# Substitutions in a minibinder against a putative nucleic acid-binding protein

Target, a putative nucleic acid-binding protein from the Rhizobium/Agrobacterium group: MGGVGRIYLDTNLFITAFETQSGVVGKVALLLGGPVHKPQRFVTSELTLAELLVLPYRNADAALIDLYDKLLSNSPWLDVRQVYRDIMPGAARLRAANLGLKLPDAIHLATAVDAGCTYFLTYDLGIAKVKLPSDSTLTILRPDEATLTSLLESLAE

Starting binder, 64 residues: SEEEKKEKERKYLKGEIEFLKSLIKIYRRKRKETSNPKLKKDYKELEDAFERRKKQDEEELKKV

A model of the two together, with the target as the first chain:
Amino acid sequence: MGGVGRIYLDTNLFITAFETQSGVVGKVALLLGGPVHKPQRFVTSELTLAELLVLPYRNADAALIDLYDKLLSNSPWLDVRQVYRDIMPGAARLRAANLGLKLPDAIHLATAVDAGCTYFLTYDLGIAKVKLPSDSTLTILRPDEATLTSLLESLAE
Amino acid sequence: SEEEKKEKERKYLKGEIEFLKSLIKIYRRKRKETSNPKLKKDYKELEDAFERRKKQDEEELKKV
């Protein structure tokens, strides 16, 4: 009844939308540039900006640098969370329970949990295997055409 | 206050317009860089959709 809830966007969604050729790209781009989301339904992290800017800086790609700076600035439709100290114990617990989980991924997941997200969108299949705390309401989804269509339809409500 | 609410709305619209300008530029570039006809069509449709939304925001900004 309350719709989709808050949706965490992993770094690879942005890379897929803006830096690759993919048939799914259109739905991701529409999601990111879509209708006004009030309150901020989409969540990500300042860590995401650090990850996104590496290749554009390496390639001197001014257009992508400008896009990512504007996308991840403090905007009404995207909640870009600082990497707070109180995220760190959650990230550590996730890594303790999931031996292959890398620290950046753990910080993204812990941030999503802390922000009260109900969905975590990622193309990283390794993250889909992560054991979450038993009281977690977070669902990890790989965005495919059907999932993105469903999300777009629910956001239009 | 009502003036504070209007100023927040103007800031929101201006920020979104600038983001859409960057997004249009990226999808125009992607359209020109690909030789795949299906992707060219898809990227053109996205470019046009973002342009329409940018124009809608520009018109809404005039009202605020």

The site combined a hydrophobic patch on the target (F18, A29, L30, L67, L71, W77) with polar edges and loops exposing backbone groups. The binder's first helix lay across this patch, while its second covered target G26 to G33. All structures and effects described here were computed, and none was confirmed by experiment. Each step was made from, and compared with, the best design so far, called the current lead.

## 1. T34H and R53L

Binder T34, in the loop between the helices, grazed target Q21, while R53, on the second helix, hydrogen-bonded to the backbone of target G33 and G34. With both replaced, predicted affinity decreased sharply, and the starting design remained the lead. The variant had no reliable placement on the target. Leucine's side chain cannot donate hydrogen bonds, which may have mattered, but the histidine could also have been responsible.

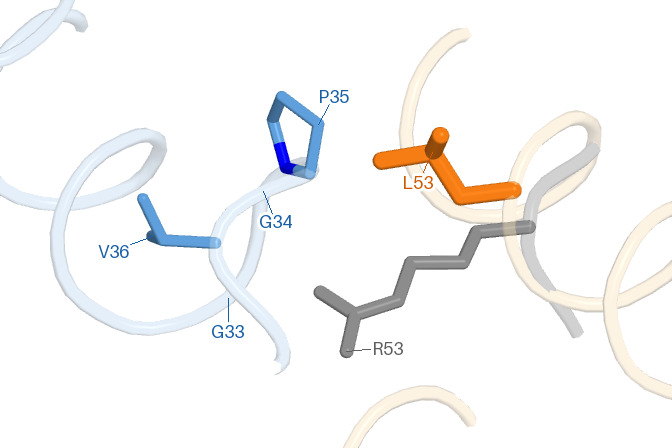
R53L near target G33, G34, P35 and V36, with the old side chain gray, the new one orange and target residues blue. These views use one predicted model apiece and draw its polar contacts as dashes; the text follows the consensus of the predictions, so the two can differ.

## 2. F19Y

Binder F19, on the first helix, rested against target L67, L71 and W77. Computed binding went up with tyrosine, and this variant became the current lead. The ring kept all three contacts and added a hydrogen bond to the backbone of target L32. The hydroxyl probably supplied a polar anchor without sacrificing hydrophobic packing.

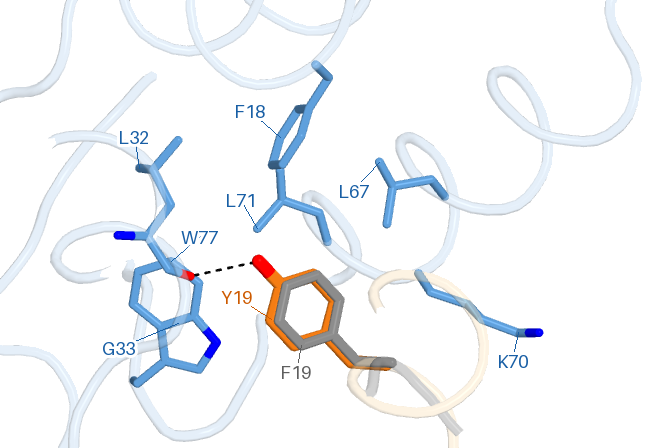
F19Y among target F18, L32, L67, L71 and W77.

## 3. Y12W

Earlier on the same helix, binder Y12 lay against target P76. Tryptophan left predicted affinity essentially unchanged and was not kept. It touched the same proline and nothing new, suggesting that this loop had little use for a larger ring.

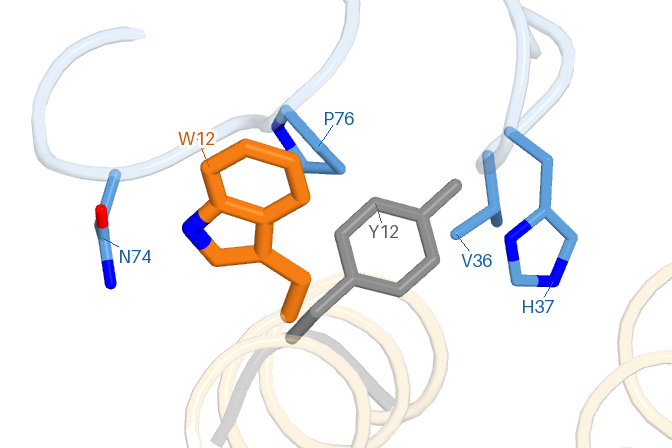
Y12W beside target V36, H37, N74 and P76.

## 4. S22P and F50Q

Binder S22, midway along the first helix, hydrogen-bonded to target D66 and the backbone of L67. F50, on the second helix, covered target A29 and G33. The pair was expected to hurt badly and was dropped.

P22 touched target D66, L67 and K70 without hydrogen bonding, and Q50 only brushed G33. Binder Y19 and Y27 also lost their bonds to the target backbone, although Y19 found one to target W77. Proline may have distorted the helix, and glutamine removed hydrophobic cover, but their costs could not be separated.

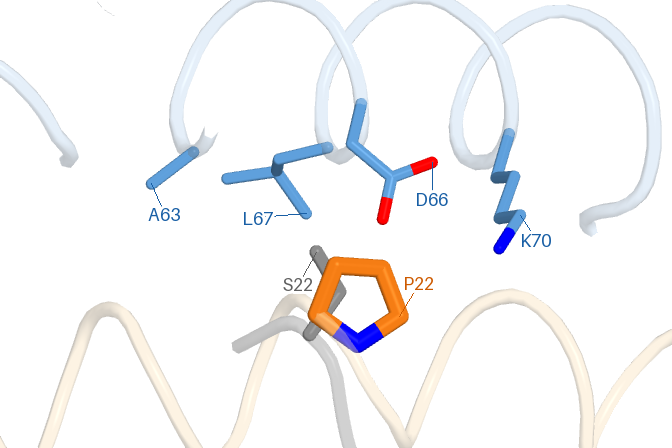
S22P facing target A63, D66, L67 and K70.

## 5. Y19D

Aspartate replaced binder Y19, which joined the backbone of target L32 to the surface of L67, L71 and W77. Computed binding fell steeply, so tyrosine stayed. No dependable binding arrangement emerged. A short, charged side chain would leave this hydrophobic space unfilled and be costly to strip of water.

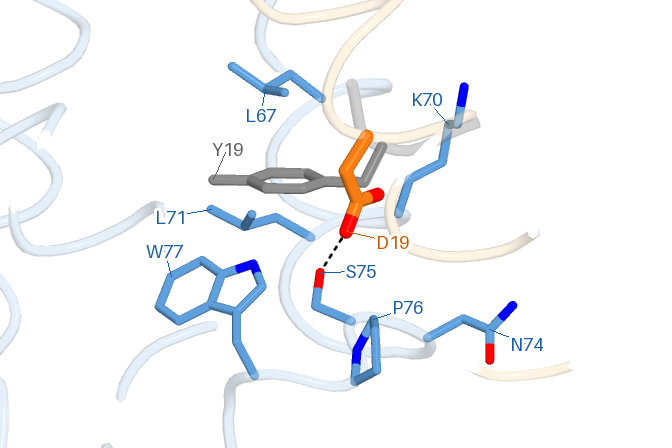
Y19D with target L67, K70, L71, P76 and W77.

## 6. Y12T and R29V

These first-helix substitutions removed binder Y12 from target P76 and binder R29 from its salt bridge with target D61. A large decrease in predicted affinity followed, and the current lead stood. T12 still reached the proline, whereas V29 had no lasting partner, and hydrogen bonds from binder S22, K30 and R53 were lost or rearranged. Losing the charge pair was a plausible cause, though it was not tested alone.

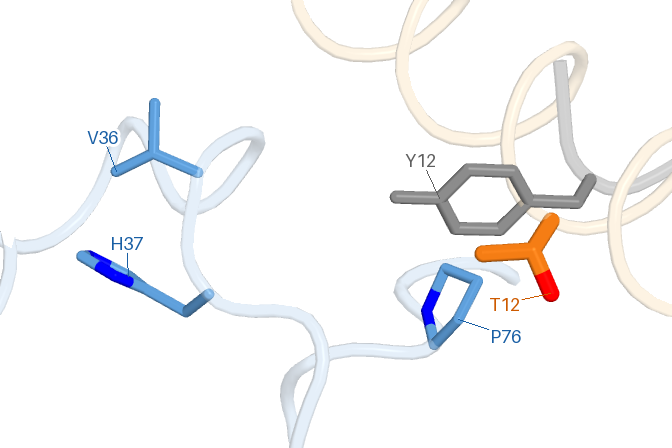
Y12T near target V36, H37 and P76.

## 7. K30L and L46W

Binder K30, late in the first helix, donated a hydrogen bond to the backbone of target T20. L46, on the second helix, fitted against target G26, A29 and L30. Computed binding went down, and neither substitution was retained.

L30 of the binder barely reached target F18 and Q21, while W46 sat on target V25 and G26. Binder T34 gained a bond to target Q21, but Y19 lost its backbone bond. Either the missing amine or the bulky indole could have disturbed the fit.

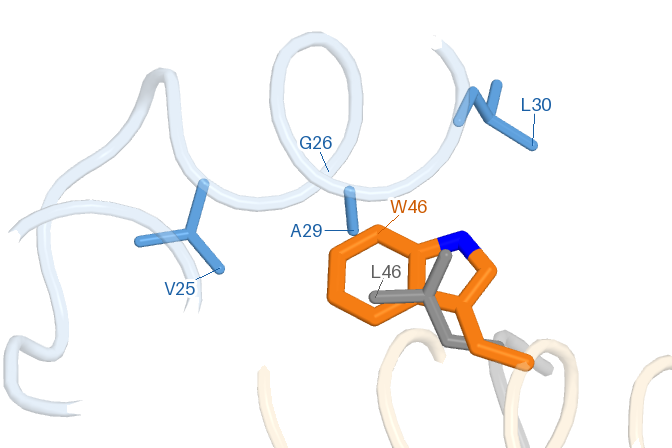
L46W against target V25, G26, A29 and L30.

## 8. Y19A and I26T

Both substitutions lay on the first helix, where Y19 bound target L32, L67, L71 and W77, and I26 met target A63, L64 and L67. Together they were expected to hurt severely, leaving the current lead in place. The variant could not be positioned with confidence. Both residues flanking target L67 had lost hydrophobic bulk, which likely undermined the core, though their shares were unknown.

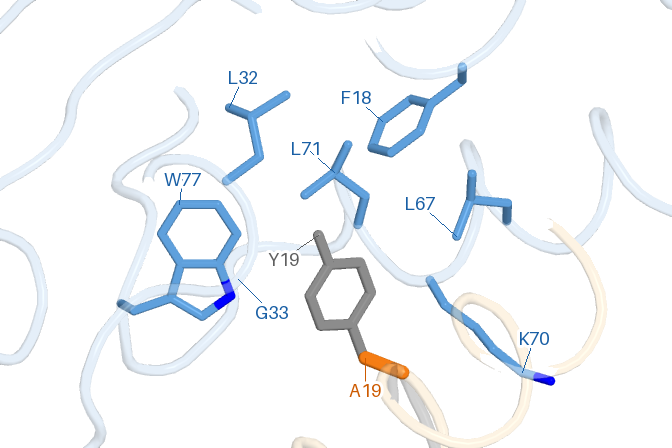
Y19A, laid onto the earlier design's pose, with target F18, L32, L67, L71 and W77.

## 9. E16N and A49V

Binder E16, on the first helix, skimmed target G34 and V36, and A49, on the second, made no persistent contact. Predicted affinity increased, and both substitutions joined F19Y in the current lead.

N16 settled against target P76 and V49 reached target L30. Binder R53 exchanged its bond to the backbone of target G34 for one to L30, and binder L46 left target G26. A neutral amide may have suited the nonpolar loop, and valine may have filled a gap, but neither could be credited alone.

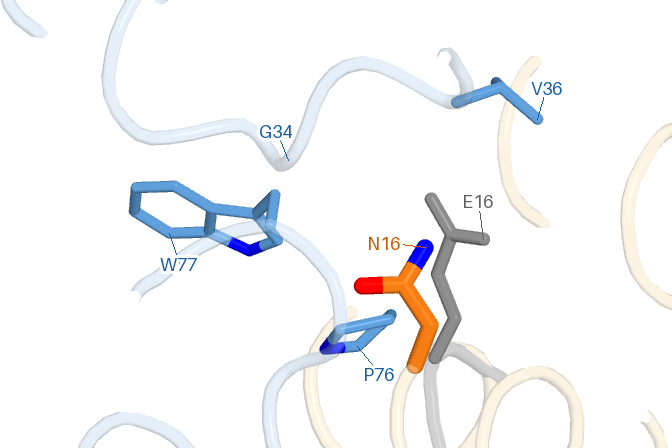
E16N beside target G34, V36, P76 and W77.

## 10. K30F

Phenylalanine was placed at binder position 30, where lysine bonded to the backbone of target T20. Computed binding declined, and lysine was retained. The ring spread over target F18, E19, T20 and Q21, while binder L39 and Y43 lost contacts with Q21. This polar loop apparently valued a hydrogen-bond donor above additional surface contact.

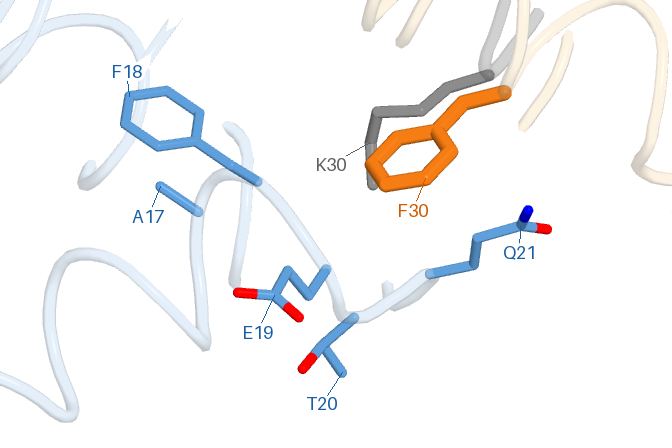
K30F along target A17, F18, E19, T20 and Q21.

## 11. G15L

Binder G15, in the first helix, only just reached target N74. Leucine made no appreciable difference to predicted affinity and was not adopted. It packed against N74, but contacts elsewhere were both gained and lost. Covering an exposed polar residue with a hydrocarbon probably offered little.

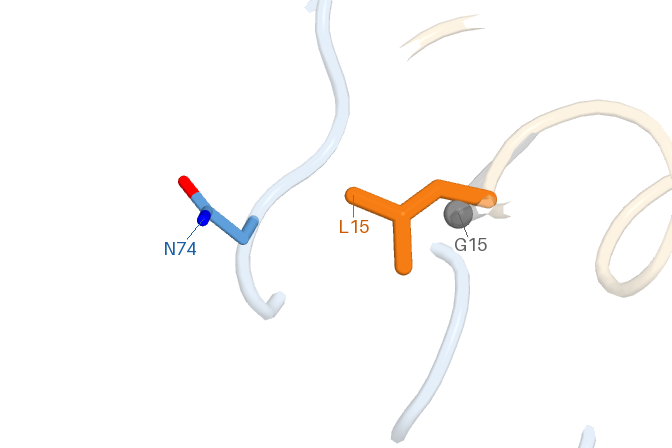
G15L next to target N74.

## 12. L20F and Y27F

On the first helix, binder L20 grazed target G33, while Y27 lay on target F18 and A29 and hydrogen-bonded to the backbone of A17. The two phenylalanines were expected to hurt and were discarded. F20 still scarcely touched the target. F27 kept the packing and added target V25, but lacked the hydroxyl. The lost backbone bond was a likely cost, although an effect of F20 could not be excluded.

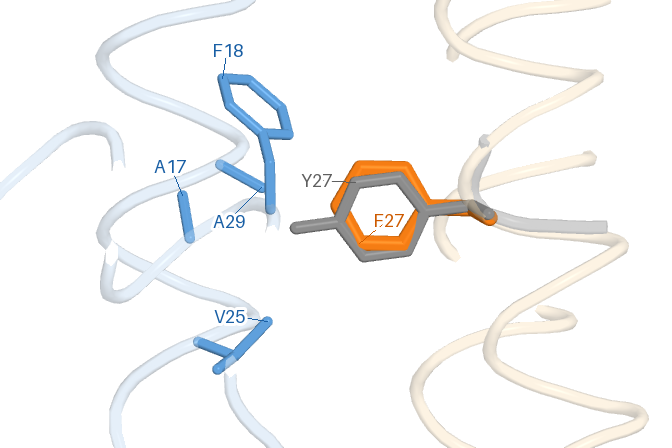
Y27F among target A17, F18, V25 and A29.

## 13. Y12D and E33K

These substitutions lay toward opposite ends of the first helix, where binder Y12 contacted target P76 and E33 brushed target Q21. Computed binding went up, and both were carried into the current lead. D12 and K33 touched the same partners as their predecessors, and binder L39 and Y43 lost contacts with target S22. The contacts therefore did not explain the gain. Longer-range electrostatics or helix stabilization might have contributed.

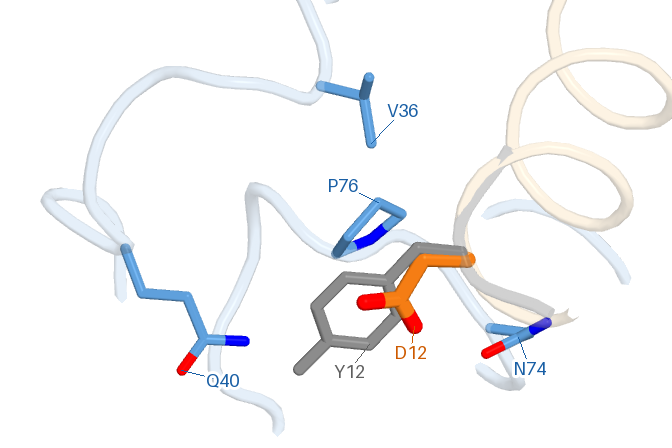
Y12D near target V36, Q40, N74 and P76.

## 14. S22M and K30F

Binder S22 hydrogen-bonded to target D66 and L67, and K30 to target T20. Replacing both decreased predicted affinity greatly, and the current lead was kept. M22 lay on target L67 and K70, and F30 on F18, E19 and Q21, without those bonds. Binder N16, E18 and L23 also lost packing. The drop exceeded that of K30F alone on an earlier lead, suggesting that methionine added a cost in this combination.

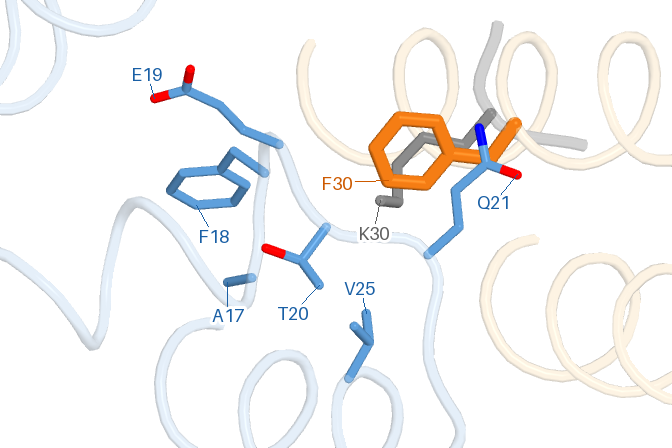
K30F with target A17, F18, E19, T20, Q21 and V25.

## 15. I26L and L39D

Binder I26 nestled against target A63, L64 and L67, while L39, early in the second helix, rested on target Q21. Computed binding went down, so both original residues stayed. L26 touched target F18 instead of isoleucine's three partners, and D39 only skimmed target Q21 and S22. Side-chain branching may have mattered at position 26, but the weakened contact at 39 was an equally possible cause.

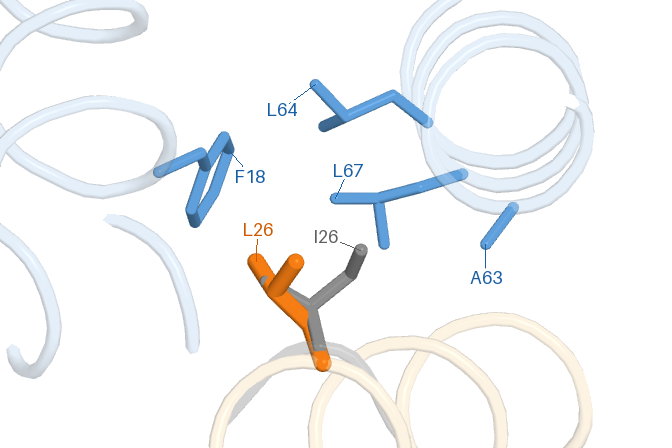
I26L between target F18, A63, L64 and L67.

## 16. S22M and D42V

Methionine again replaced binder S22, the hydrogen-bond partner of target D66 and L67, and valine replaced D42, a second-helix residue without a stable contact. Predicted affinity held about level, and the current lead was unchanged. M22 packed against target D66, L67 and K70, V42 grazed target V25 and G26, and binder I26 lost target A63 and L64. Either methionine was tolerable here or valine offset its cost.

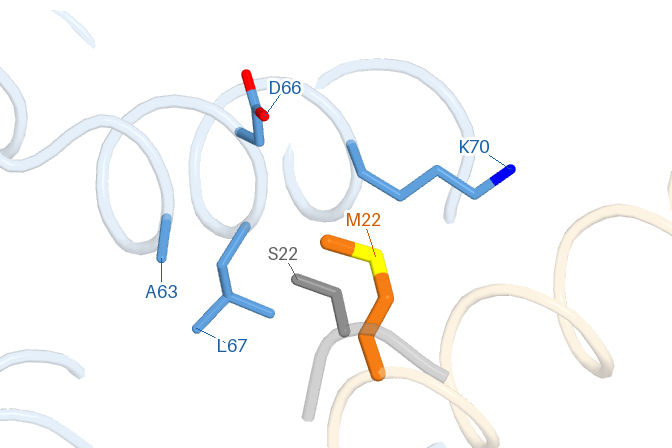
S22M opposite target A63, D66, L67 and K70.

## 17. S22M and L39D

This step combined methionine at binder S22, which bonded to target D66 and L67, with aspartate at L39, which lay on target Q21. The combination was expected to hurt greatly and was set aside. M22 packed on target D66 and L67, D39 hardly touched Q21, and binder N16, E18 and L23 lost contacts. Comparison with step 16 implicated aspartate at 39, the absence of valine at 42, or both.

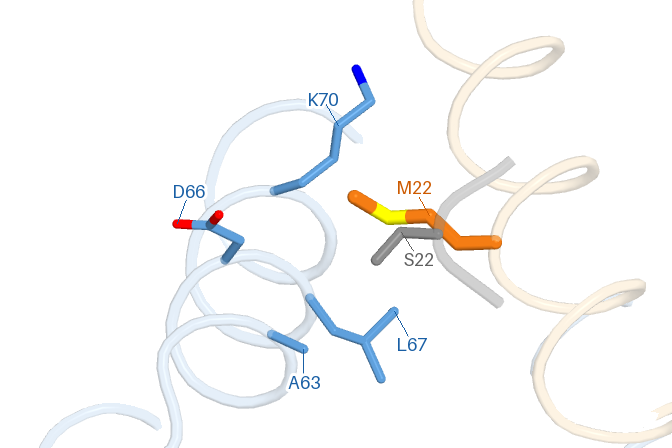
S22M alongside target A63, D66, L67 and K70.

## The resulting design

The best design came from step 13 and carried Y12D, E16N, F19Y, E33K and A49V. Its predicted affinity was far above that of the starting binder, and its interface was modelled with confidence.

Final sequence: SEEEKKEKERKDLKGNIEYLKSLIKIYRRKRKKTSNPKLKKDYKELEDVFERRKKQDEEELKKV

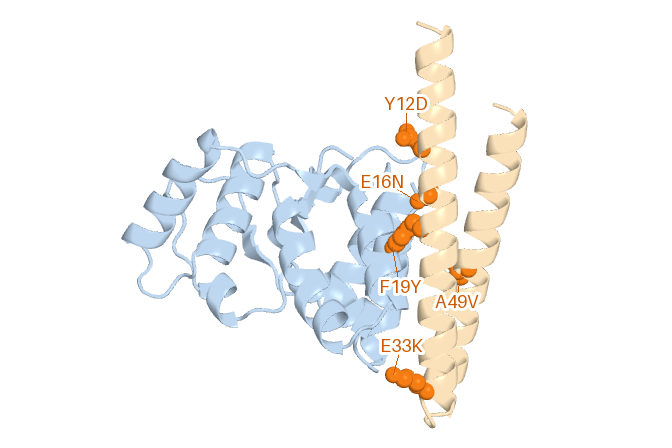
The final complex, with the target pale blue, the binder pale orange and side chains differing from the start as orange spheres.

## What the predictions favored for this target

The predictions favored a hydrophobic core secured by hydrogen bonds to the target backbone. The clearest preference was tyrosine at binder position 19, covering target L67, L71 and W77 while bonding to L32. Binder L23, I26 and Y27 extended this core, with Y27 bonding to target A17. On the second helix, binder L46, V49 and F50 covered the surface around target A29 and L30.

At the polar edges, the favored binder residues were a donor at 30 for target T20, a small hydroxyl at 22 for target D66, and a positive charge at 29 for target D61. Binder L39 and Y43 met target Q21. The neutral N16 and the D12 and K33 pair accompanied gains, although these preferences, like most others, rested on paired substitutions.

The predictions argued against aspartate at binder position 19 and phenylalanine at 30. Less directly, they disfavored proline at 22, aspartate at 39, and smaller or reshaped core residues. Extra bulk at peripheral positions 12 and 15 brought no computed benefit.